# Nanobody substitutions against a PadR-domain protein

The target was the transcription regulator PadR N-terminal domain-containing protein from unclassified Theionarchaea.

Target sequence: MLSFHDGLILMLLAQKEMYGYELMKSLGEFTSGIYEPKSGTLYPALKRLEKRGLISSRMREVEGNTLKYYRITDKGKKRLERMWTIISRIQGLRSKIGV

Starting nanobody, numbered sequentially along the chain: EVQLVESGGGVVQPGRSLRLSCAASGFTFSEYFMHWVRQAPGKGLEWIGNIFSDDPPLYNPSLKSLVTISRDDSTNTLYLQMNSLRAEDTAIYYCARSDDFITGTKVNARFFDSWGKGTLVTVSS

Co-folded model of the target and the binder:
């Protein structure tokens, strides 16, 4: 089962390819600081998502260093669409319960 | 409060071996990428390798046959074993921490969030 935090990772990687620091900062910004994982939390999540084929990685040279960049796969996009359906239903429910 | 302290440097003869240590404090050691980096006189920073979590260490390809990185989580200590030392291995050796998966051969220091003061290794013929 895909966690809520894994879904956030997929959503951000669906916008563009990112390396670990970019993704950490993007998660923190998107969640207003509620979820800004460090490498000890983020990297195991990325490894799990890659093992399941939902993301892939490649090496890129940035300012003299070689960094691992992550991107969403077609399988990941399909999984995200299923999650998006649930998110849309939650938003619809929110208006029905007045919050 | 993050501290990285290297030790074990000194003067050694070519062909000998040396083990460097990096004592870490102020953070949970296994949750970060821990690196060895060196700087020869008049040269830029050269990445030696790293270790993270339960993953095997990764190395600069040009140094892989000469070095071994290990760690002891019970003492928060990172180690660098260097074998068959050569004059060109003379350098200041640094312990460094990052949140990113970083490899390569060159180093841009801005990608590392903590550095030790370094320990000098002199290989004299």
């Amino acid at each position: 089962m895909l966690s809520f935090h894994d879904g956030l990772i997929l959503m951000l990687l669906a916008q563009k390819e990112m390396y670990g620091y970019e993704l950490m900062k993007s998660l923190g910004e998107f969640t207003s600081g509620i979820y800004e994982p460090k490498s000890g939390t983020l990297y195991p999540a990325l490894k799990r998502l890659e093992k399941r084929g939902l993301i892939s990685s490649r090496m890129r040279e940035v300012e003299g260093n070689t960094l691992k960049y992550y991107r969403i796969t077609d399988k990941g996009k399909k999984r995200l669409e299923r999650m998006w359906t649930i998110i849309s239903r939650i938003q619809g429910l929110r208006s029905k319960i007045g919050v | 409060e993050v501290q990285l302290v290297e030790s074990g440097g000194g003067v050694v003869q070519p062909g000998r071996s040396l083990r460097l240590s990096c004592a870490a404090s102020g953070f949970t050691f296994s949750e970060y990428f821990m690196h060895w980096v060196r700087q020869a006189p008049g040269k830029g920073l050269e990445w030696i390798g790293n270790i993270f979590s339960d993953d095997p260490p990764l190395y600069n390809p040009s140094l892989k046959s000469l070095v071994t990185i290990s760690r002891d989580d019970s003492t928060n200590t990172l180690y660098l074993q260097m074998n068959s030392l050569r004059a060109e291995d003379t350098a200041i050796y640094y312990c460094a921490r990052s949140d990113d998966f970083i490899t390569g051969t060159k180093v841009n220091a801005r990608f590392f969030d903590s550095w030790g003061k370094g320990t000098l290794v002199t290989v004299s013929s």

All structures and binding effects were computed rather than measured, and should be read as predictions.

## E to Q at position 31 and F to Q at position 33

In the binder's CDR1, the E31 backbone hydrogen-bonded to target S39 and G40, while F33 rested against target S39 and Y43. Together, the substitutions made the binder far less sticky in the prediction. No reliable pose emerged, so a role for lost aromatic packing could only be inferred. The starting design remained the running best.

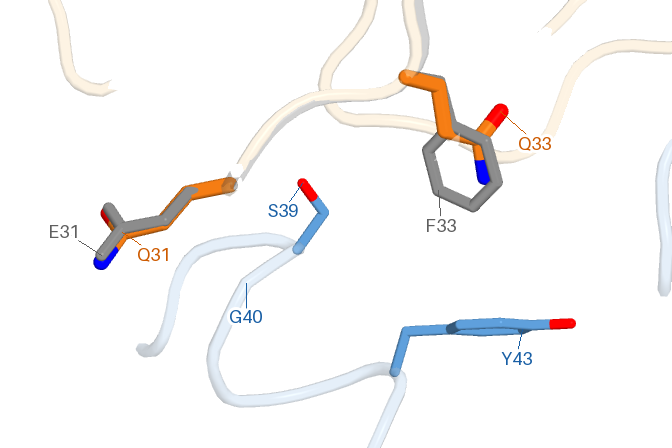
E to Q at position 31 and F to Q at position 33, overlaid on the earlier pose, with old side chains gray, new ones orange and target S39, G40 and Y43 blue. Here and below, any dashes link polar atoms that lie close in one sampled model; only those that persist from model to model count as bonds in the text.

## D to L at position 99 and F to Y at position 111

In CDR3, D99 hydrogen-bonded to target S39 and touched M24, while binder F111 covered target V62, E63, N65 and L67. The predicted interaction was roughly preserved. Leucine reached target Y21 and M24, whereas tyrosine kept only N65 and L67, so gains and losses may have cancelled. Neither substitution was kept.

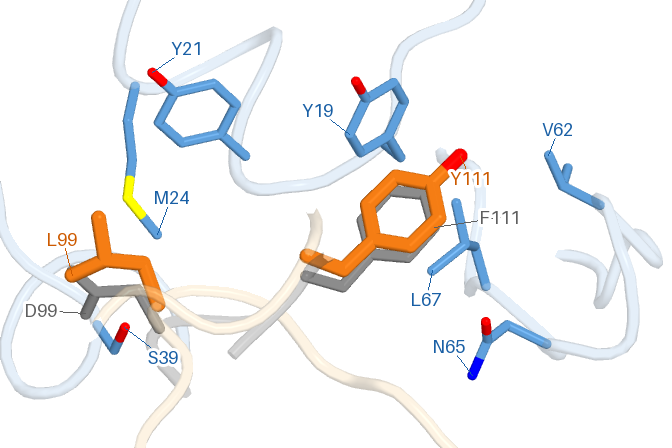
D to L at position 99 and F to Y at position 111, with target Y21, M24, N65 and L67.

## F to I at position 101 and G to S at position 104

F101 in CDR3 packed against target Y43, M59 and K68, and binder G104 grazed target T66. Benchmarked against the running best, this variant ranked far lower for predicted binding and was dropped. It could not be placed confidently, perhaps because isoleucine lacks the ring's broad surface or serine restricted the loop.

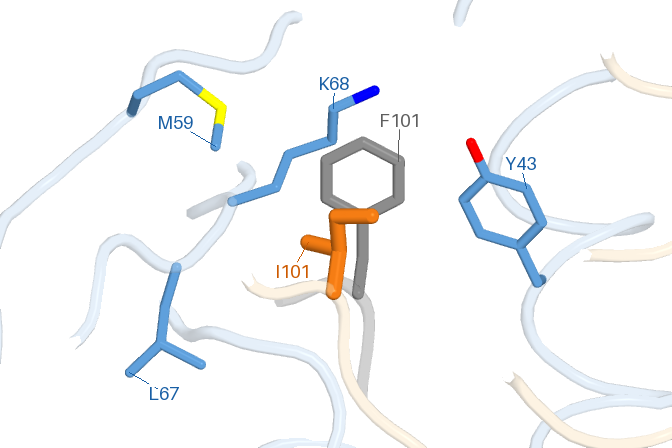
F to I at position 101, overlaid on the earlier pose, with target Y43, M59 and K68.

## F to W at position 111

Binder F111 lay across target V62, E63, N65 and L67. With tryptophan, predicted affinity stayed about level. The larger ring added contact with target Y19 and a hydrogen bond to the V62 backbone, but these brought no evident benefit, and phenylalanine stayed.

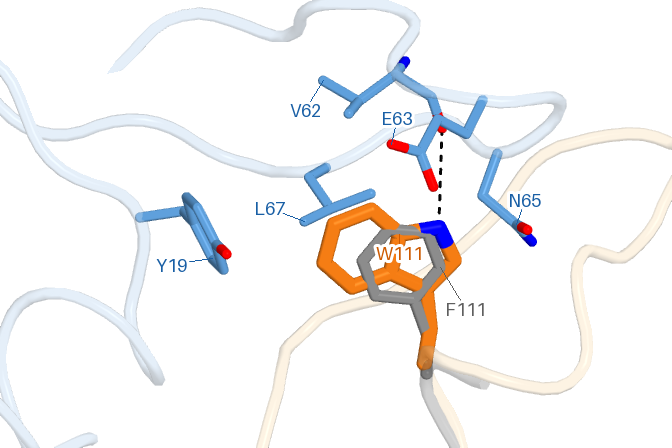
F to W at position 111, with target Y19, V62, N65 and L67.

## I to V at position 102 and K to Y at position 106

In CDR3, I102 touched target N65 and L67, and the binder's K106 backbone bonded to that same asparagine. These substitutions rendered the binder stickier in the model, and the variant became the running best. Valine kept both contacts, tyrosine only brushed target G64, and binder V107 gained packing on target N65, although contacts with target Y19 and E63 were lost elsewhere. The loop may have settled more favorably, but neither substitution could be credited alone.

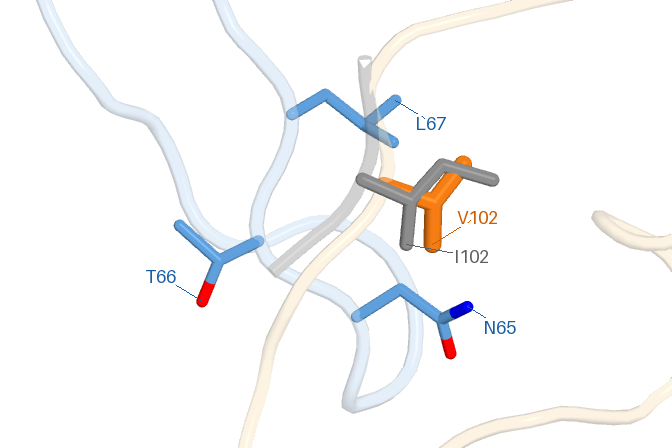
I to V at position 102, with target N65, T66 and L67.

## D to Q at position 100 and F to T at position 111

D100 in CDR3 hydrogen-bonded to target Y43 and the backbone of G20 and Y21, while binder F111 covered the patch around target L67. The predicted interaction was greatly weakened, and the variant was discarded. No dependable pose was found; losing the carboxylate, the ring or both may have been responsible.

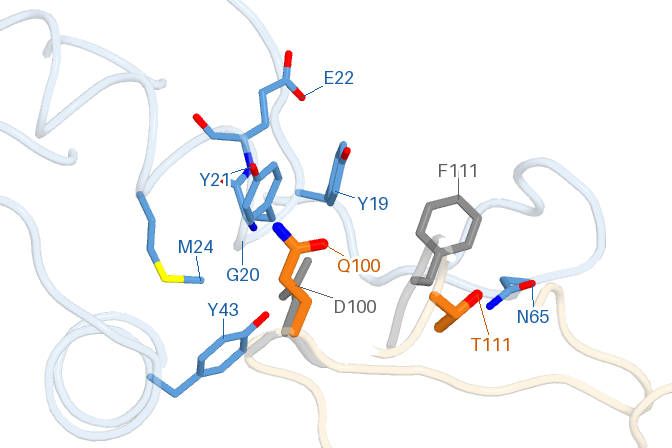
D to Q at position 100 and F to T at position 111, overlaid on the earlier pose, with target G20, Y21, Y43 and N65.

## Y to S at position 106

Binder Y106 made only glancing contact with target G64. The serine variant ranked about equally with the running best for predicted binding and was not adopted. Serine hydrogen-bonded to the target's G64 backbone and, through its own backbone, to N65. The tyrosine ring therefore seemed unnecessary for the earlier gain.

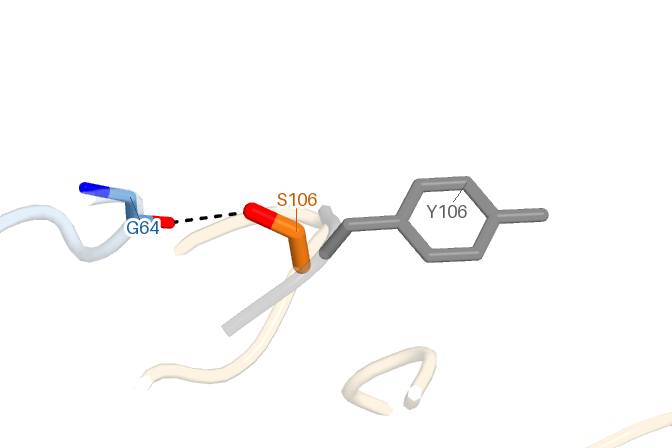
Y to S at position 106, with target G64.

## E to Q at position 31 and N to R at position 108

Binder E31 and N108 bonded through their backbones to target G40 and N65, respectively. Computed affinity stayed about level, and neither substitution was retained. Both bonds survived, as backbone interactions often do, and arginine added contact with target E63. This tolerance of Q31 pointed to position 33 as the likelier cause of the first variant's decline.

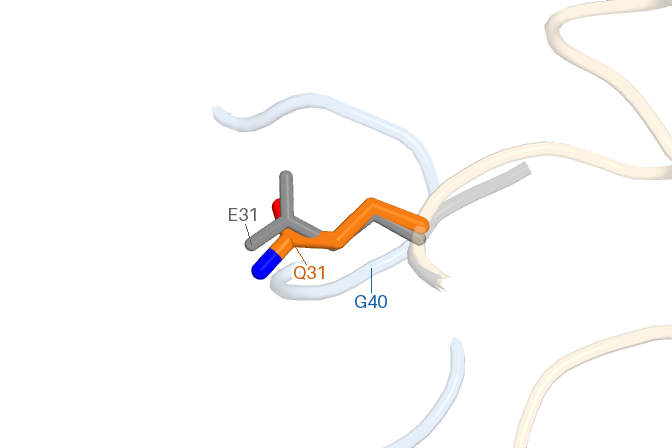
E to Q at position 31, with target G40.

## Y to A at position 32 and F to M at position 101

Y32 in CDR1 skimmed target K38, and binder F101 sat against target Y43, M59 and K68. The pair left the binder less sticky in the prediction and was set aside. The pose was uncertain, but flexible methionine may have replaced the rigid ring poorly, and removing tyrosine could also have contributed.

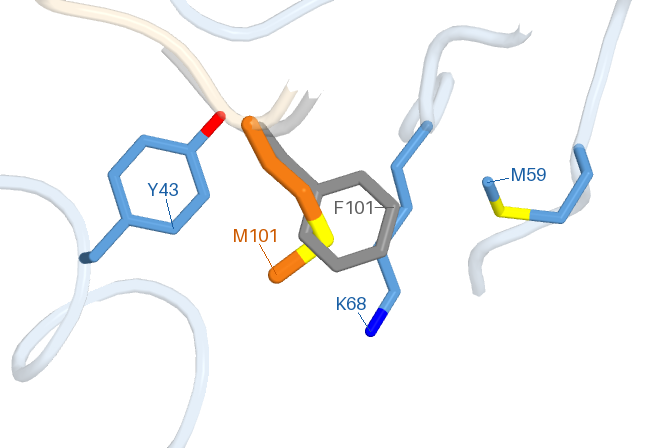
F to M at position 101, with target Y43, M59 and K68.

## D to Q at position 99 and G to Y at position 104

Binder D99 engaged target S39 and M24, while binder G104 scarcely reached target T66. The modelled interaction was severely weakened, and the running best stood. With no trustworthy pose, contacts offered no explanation, though a bulky ring in place of glycine might have distorted CDR3.

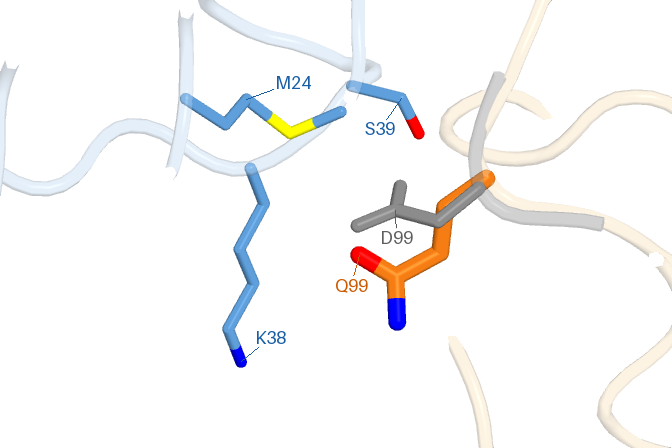
D to Q at position 99, with target M24, K38 and S39.

## T to D at position 103

T103 in CDR3 paired backbone to backbone with T66 in a target strand. This variant ranked far below the running best for predicted binding and was rejected. It yielded no reliable pose. Aspartate favors strand geometry less than threonine and is costly to shield from water, either of which might have disrupted the pairing.

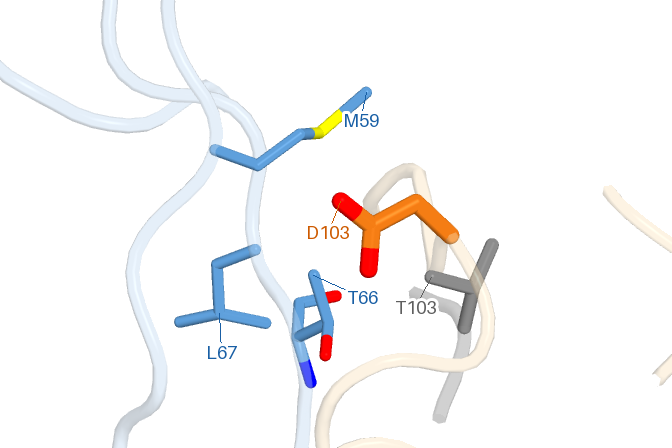
T to D at position 103, overlaid on the earlier pose, with target M59, T66 and L67.

## T to M at position 103 and F to W at position 111

Binder T103 held target T66 through its backbone, and binder F111 contacted target V62, E63, N65 and L67. Predicted affinity rose, and both substitutions entered the running best. Methionine preserved the backbone bond and added packing against target T66, while tryptophan reached target Y19 and hydrogen-bonded to N65. Because tryptophan alone had been neutral in an earlier background, the gain probably involved methionine or the combination.

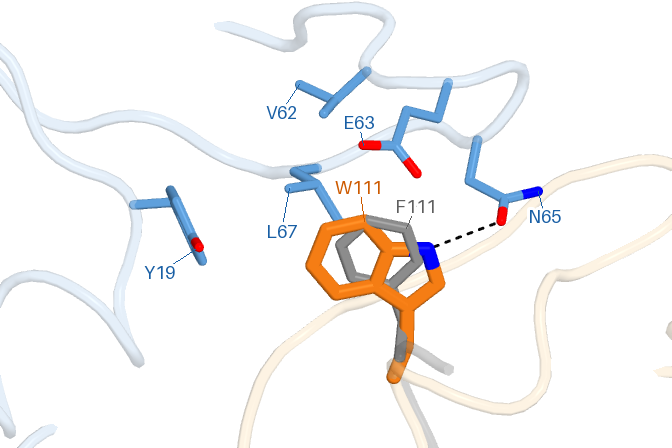
F to W at position 111, with target Y19, V62, N65 and L67.

## D to I at position 99 and M to N at position 103

Binder D99 hydrogen-bonded to target S39, and binder M103 lay along target T66. The substitutions were predicted to make the binder much less sticky and were not kept. Isoleucine touched target Y21 and M24, and asparagine maintained both T66 interactions, so the contacts did not explain the drop.

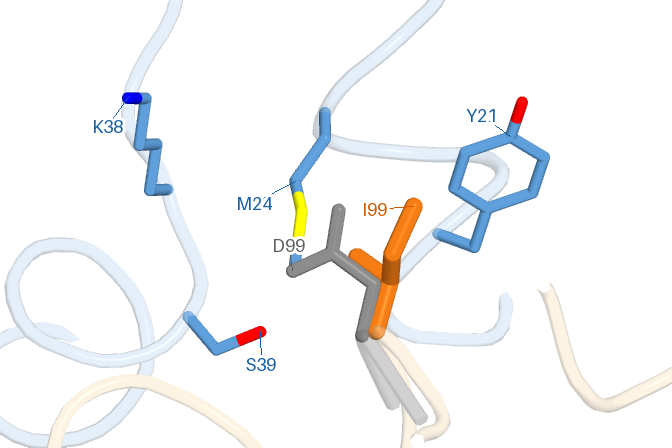
D to I at position 99, with target Y21, M24 and S39.

## D to K at position 100

Binder D100 hydrogen-bonded to the backbone of target G20 and Y21. In the lysine variant, the predicted interaction was sharply weakened, no confident placement remained, and aspartate was retained. These target residues begin a helix, where exposed backbone NH groups typically welcome a carboxylate. A long, positive side chain probably could not serve that role.

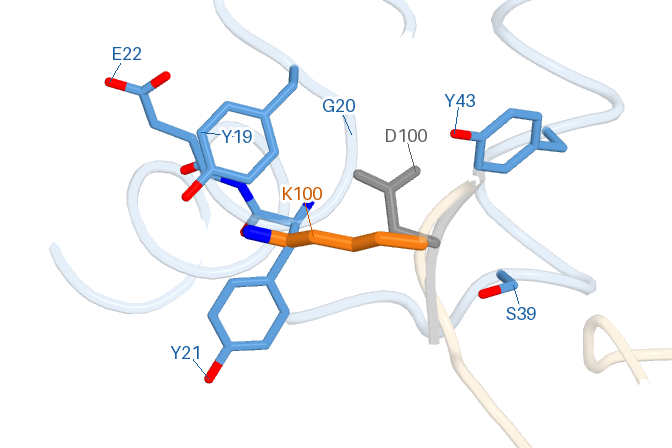
D to K at position 100, overlaid on the earlier pose, with target G20, Y21 and Y43.

## E to D at position 31 and F to D at position 101

Binder E31 contacted target G40, and binder F101 now packed against target M59, L67 and K68. Against the running best, the variant ranked far lower for computed binding and was dropped. Its pose was unresolved. A charge beside methionine and leucine was a plausible cause, although the two substitutions were not separated.

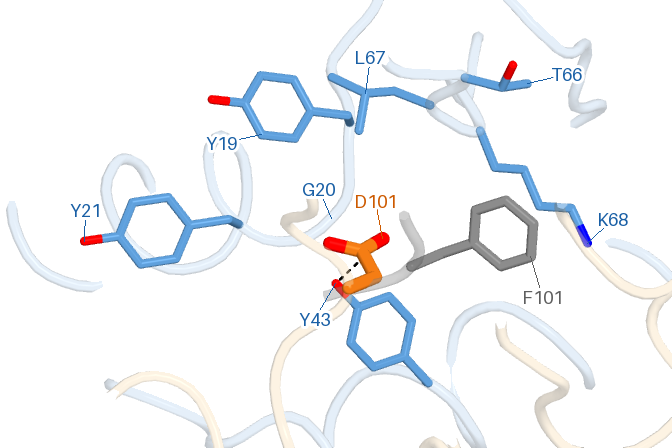
F to D at position 101, with target Y43, L67 and K68.

## R to K at position 110

R110 in CDR3 formed a salt bridge with target E63. Expected affinity stayed about level with lysine. The bridge persisted, suggesting that either positive side chain sufficed, and the running best kept arginine.

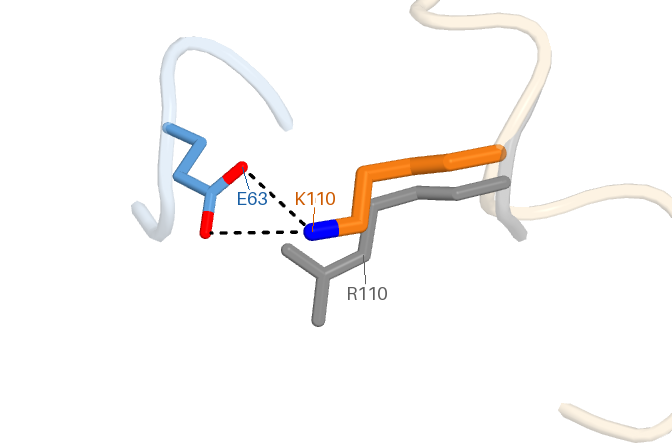
R to K at position 110, with target E63.

## D to P at position 99

The binder's D99 side chain hydrogen-bonded to target S39. Proline rendered the binder far stickier in the prediction and joined the running best. It packed against target Y21 and bonded to S39 through its backbone, while binder E31 gained contacts with target K38, S39 and G40. Leucine and isoleucine had also reached Y21 in paired variants that did not improve, so proline's backbone constraint may have mattered more than that packing.

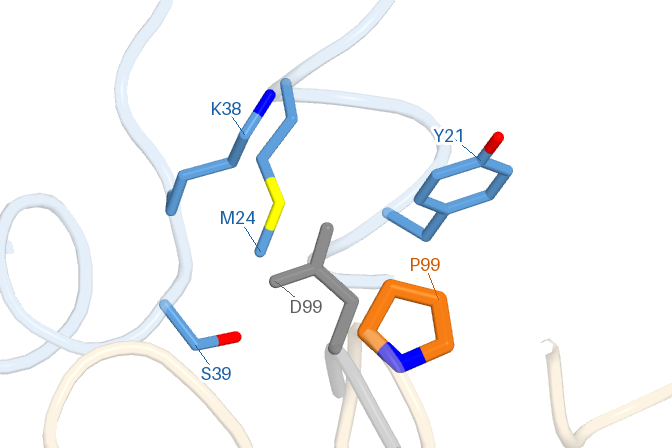
D to P at position 99, with target Y21, K38 and S39.

## D to G at position 100 and V to G at position 102

Binder D100 bonded to target G20, Y21 and Y43, and binder V102 touched target N65 and L67. The modelled interaction was greatly weakened, and the variant was discarded. No credible pose emerged, plausibly because the glycines removed two contacting side chains and loosened the loop.

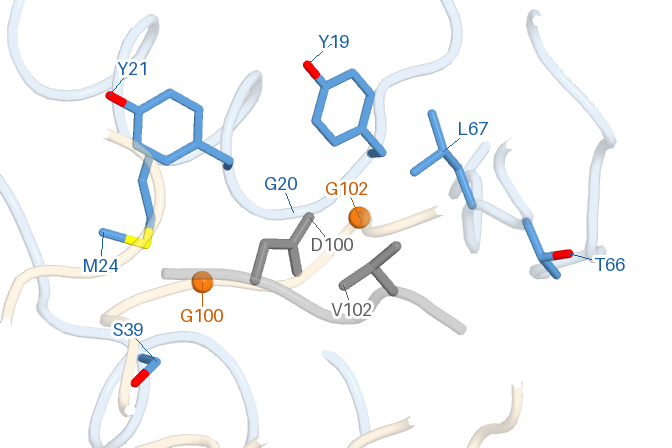
D to G at position 100 and V to G at position 102, with target G20, Y21 and L67.

## P to N at position 99 and V to N at position 107

In CDR3, P99 and V107 rested on target Y21 and N65, respectively. This variant ranked far below the running best for predicted binding and was not adopted. Binder N99 reproduced proline's contacts, but N107 made no steady contact and E31 lost its recent gains. That fitted a role for proline in positioning the binder, though losing valine may also have mattered.

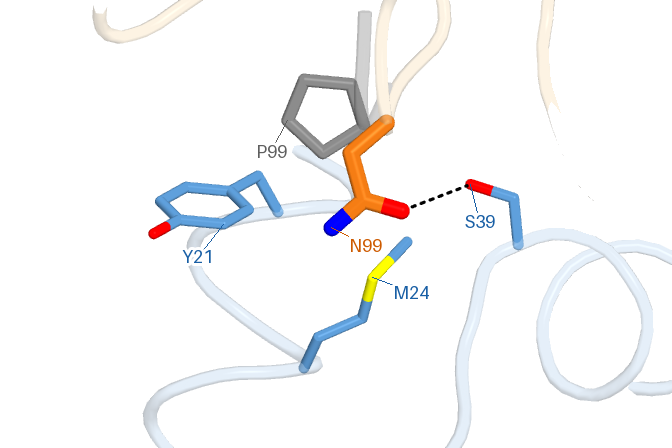
P to N at position 99, with target Y21, M24 and S39.

## The final design and what the predictions favored

The best design overall carried D to P at position 99, I to V at position 102, T to M at position 103, K to Y at position 106 and F to W at position 111. Its predicted binding was far better than the starting design's, with a confidently modelled interface.

Final sequence: EVQLVESGGGVVQPGRSLRLSCAASGFTFSEYFMHWVRQAPGKGLEWIGNIFSDDPPLYNPSLKSLVTISRDDSTNTLYLQMNSLRAEDTAIYYCARSPDFVMGTYVNARWFDSWGKGTLVTVSS

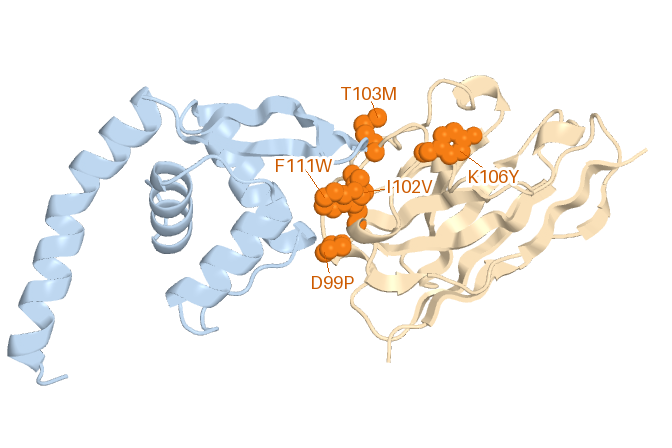
The final complex, with the target pale blue, the binder pale orange and the substituted side chains as orange spheres.

The predictions favored a CDR3 that bridged the target's helix start at G20 and Y21 and its strand from N65 to K68. On the binder, the clearest preferences were rigid proline at 99 and aspartate at 100. Along the strand, the favored combination was phenylalanine at 101, a compact hydrophobic residue at 102, methionine at 103 and an aromatic ring at 111, though this rested mostly on paired substitutions.

Binder F33 and F52 supplied aromatic packing around target S39 and Y43. Binder D55 paired with target K47, and either arginine or lysine at 110 paired with target E63; positions 52 and 55 were never varied. Binder positions 31, 106 and 108, which bonded largely through their backbones, tolerated some change.

The predictions argued against a positive charge at 100 or aspartate at 103 and, less directly, against removing the rings at 33, 101 and 111 or replacing glycine at 104. Extra contacts alone did not reliably improve predicted binding.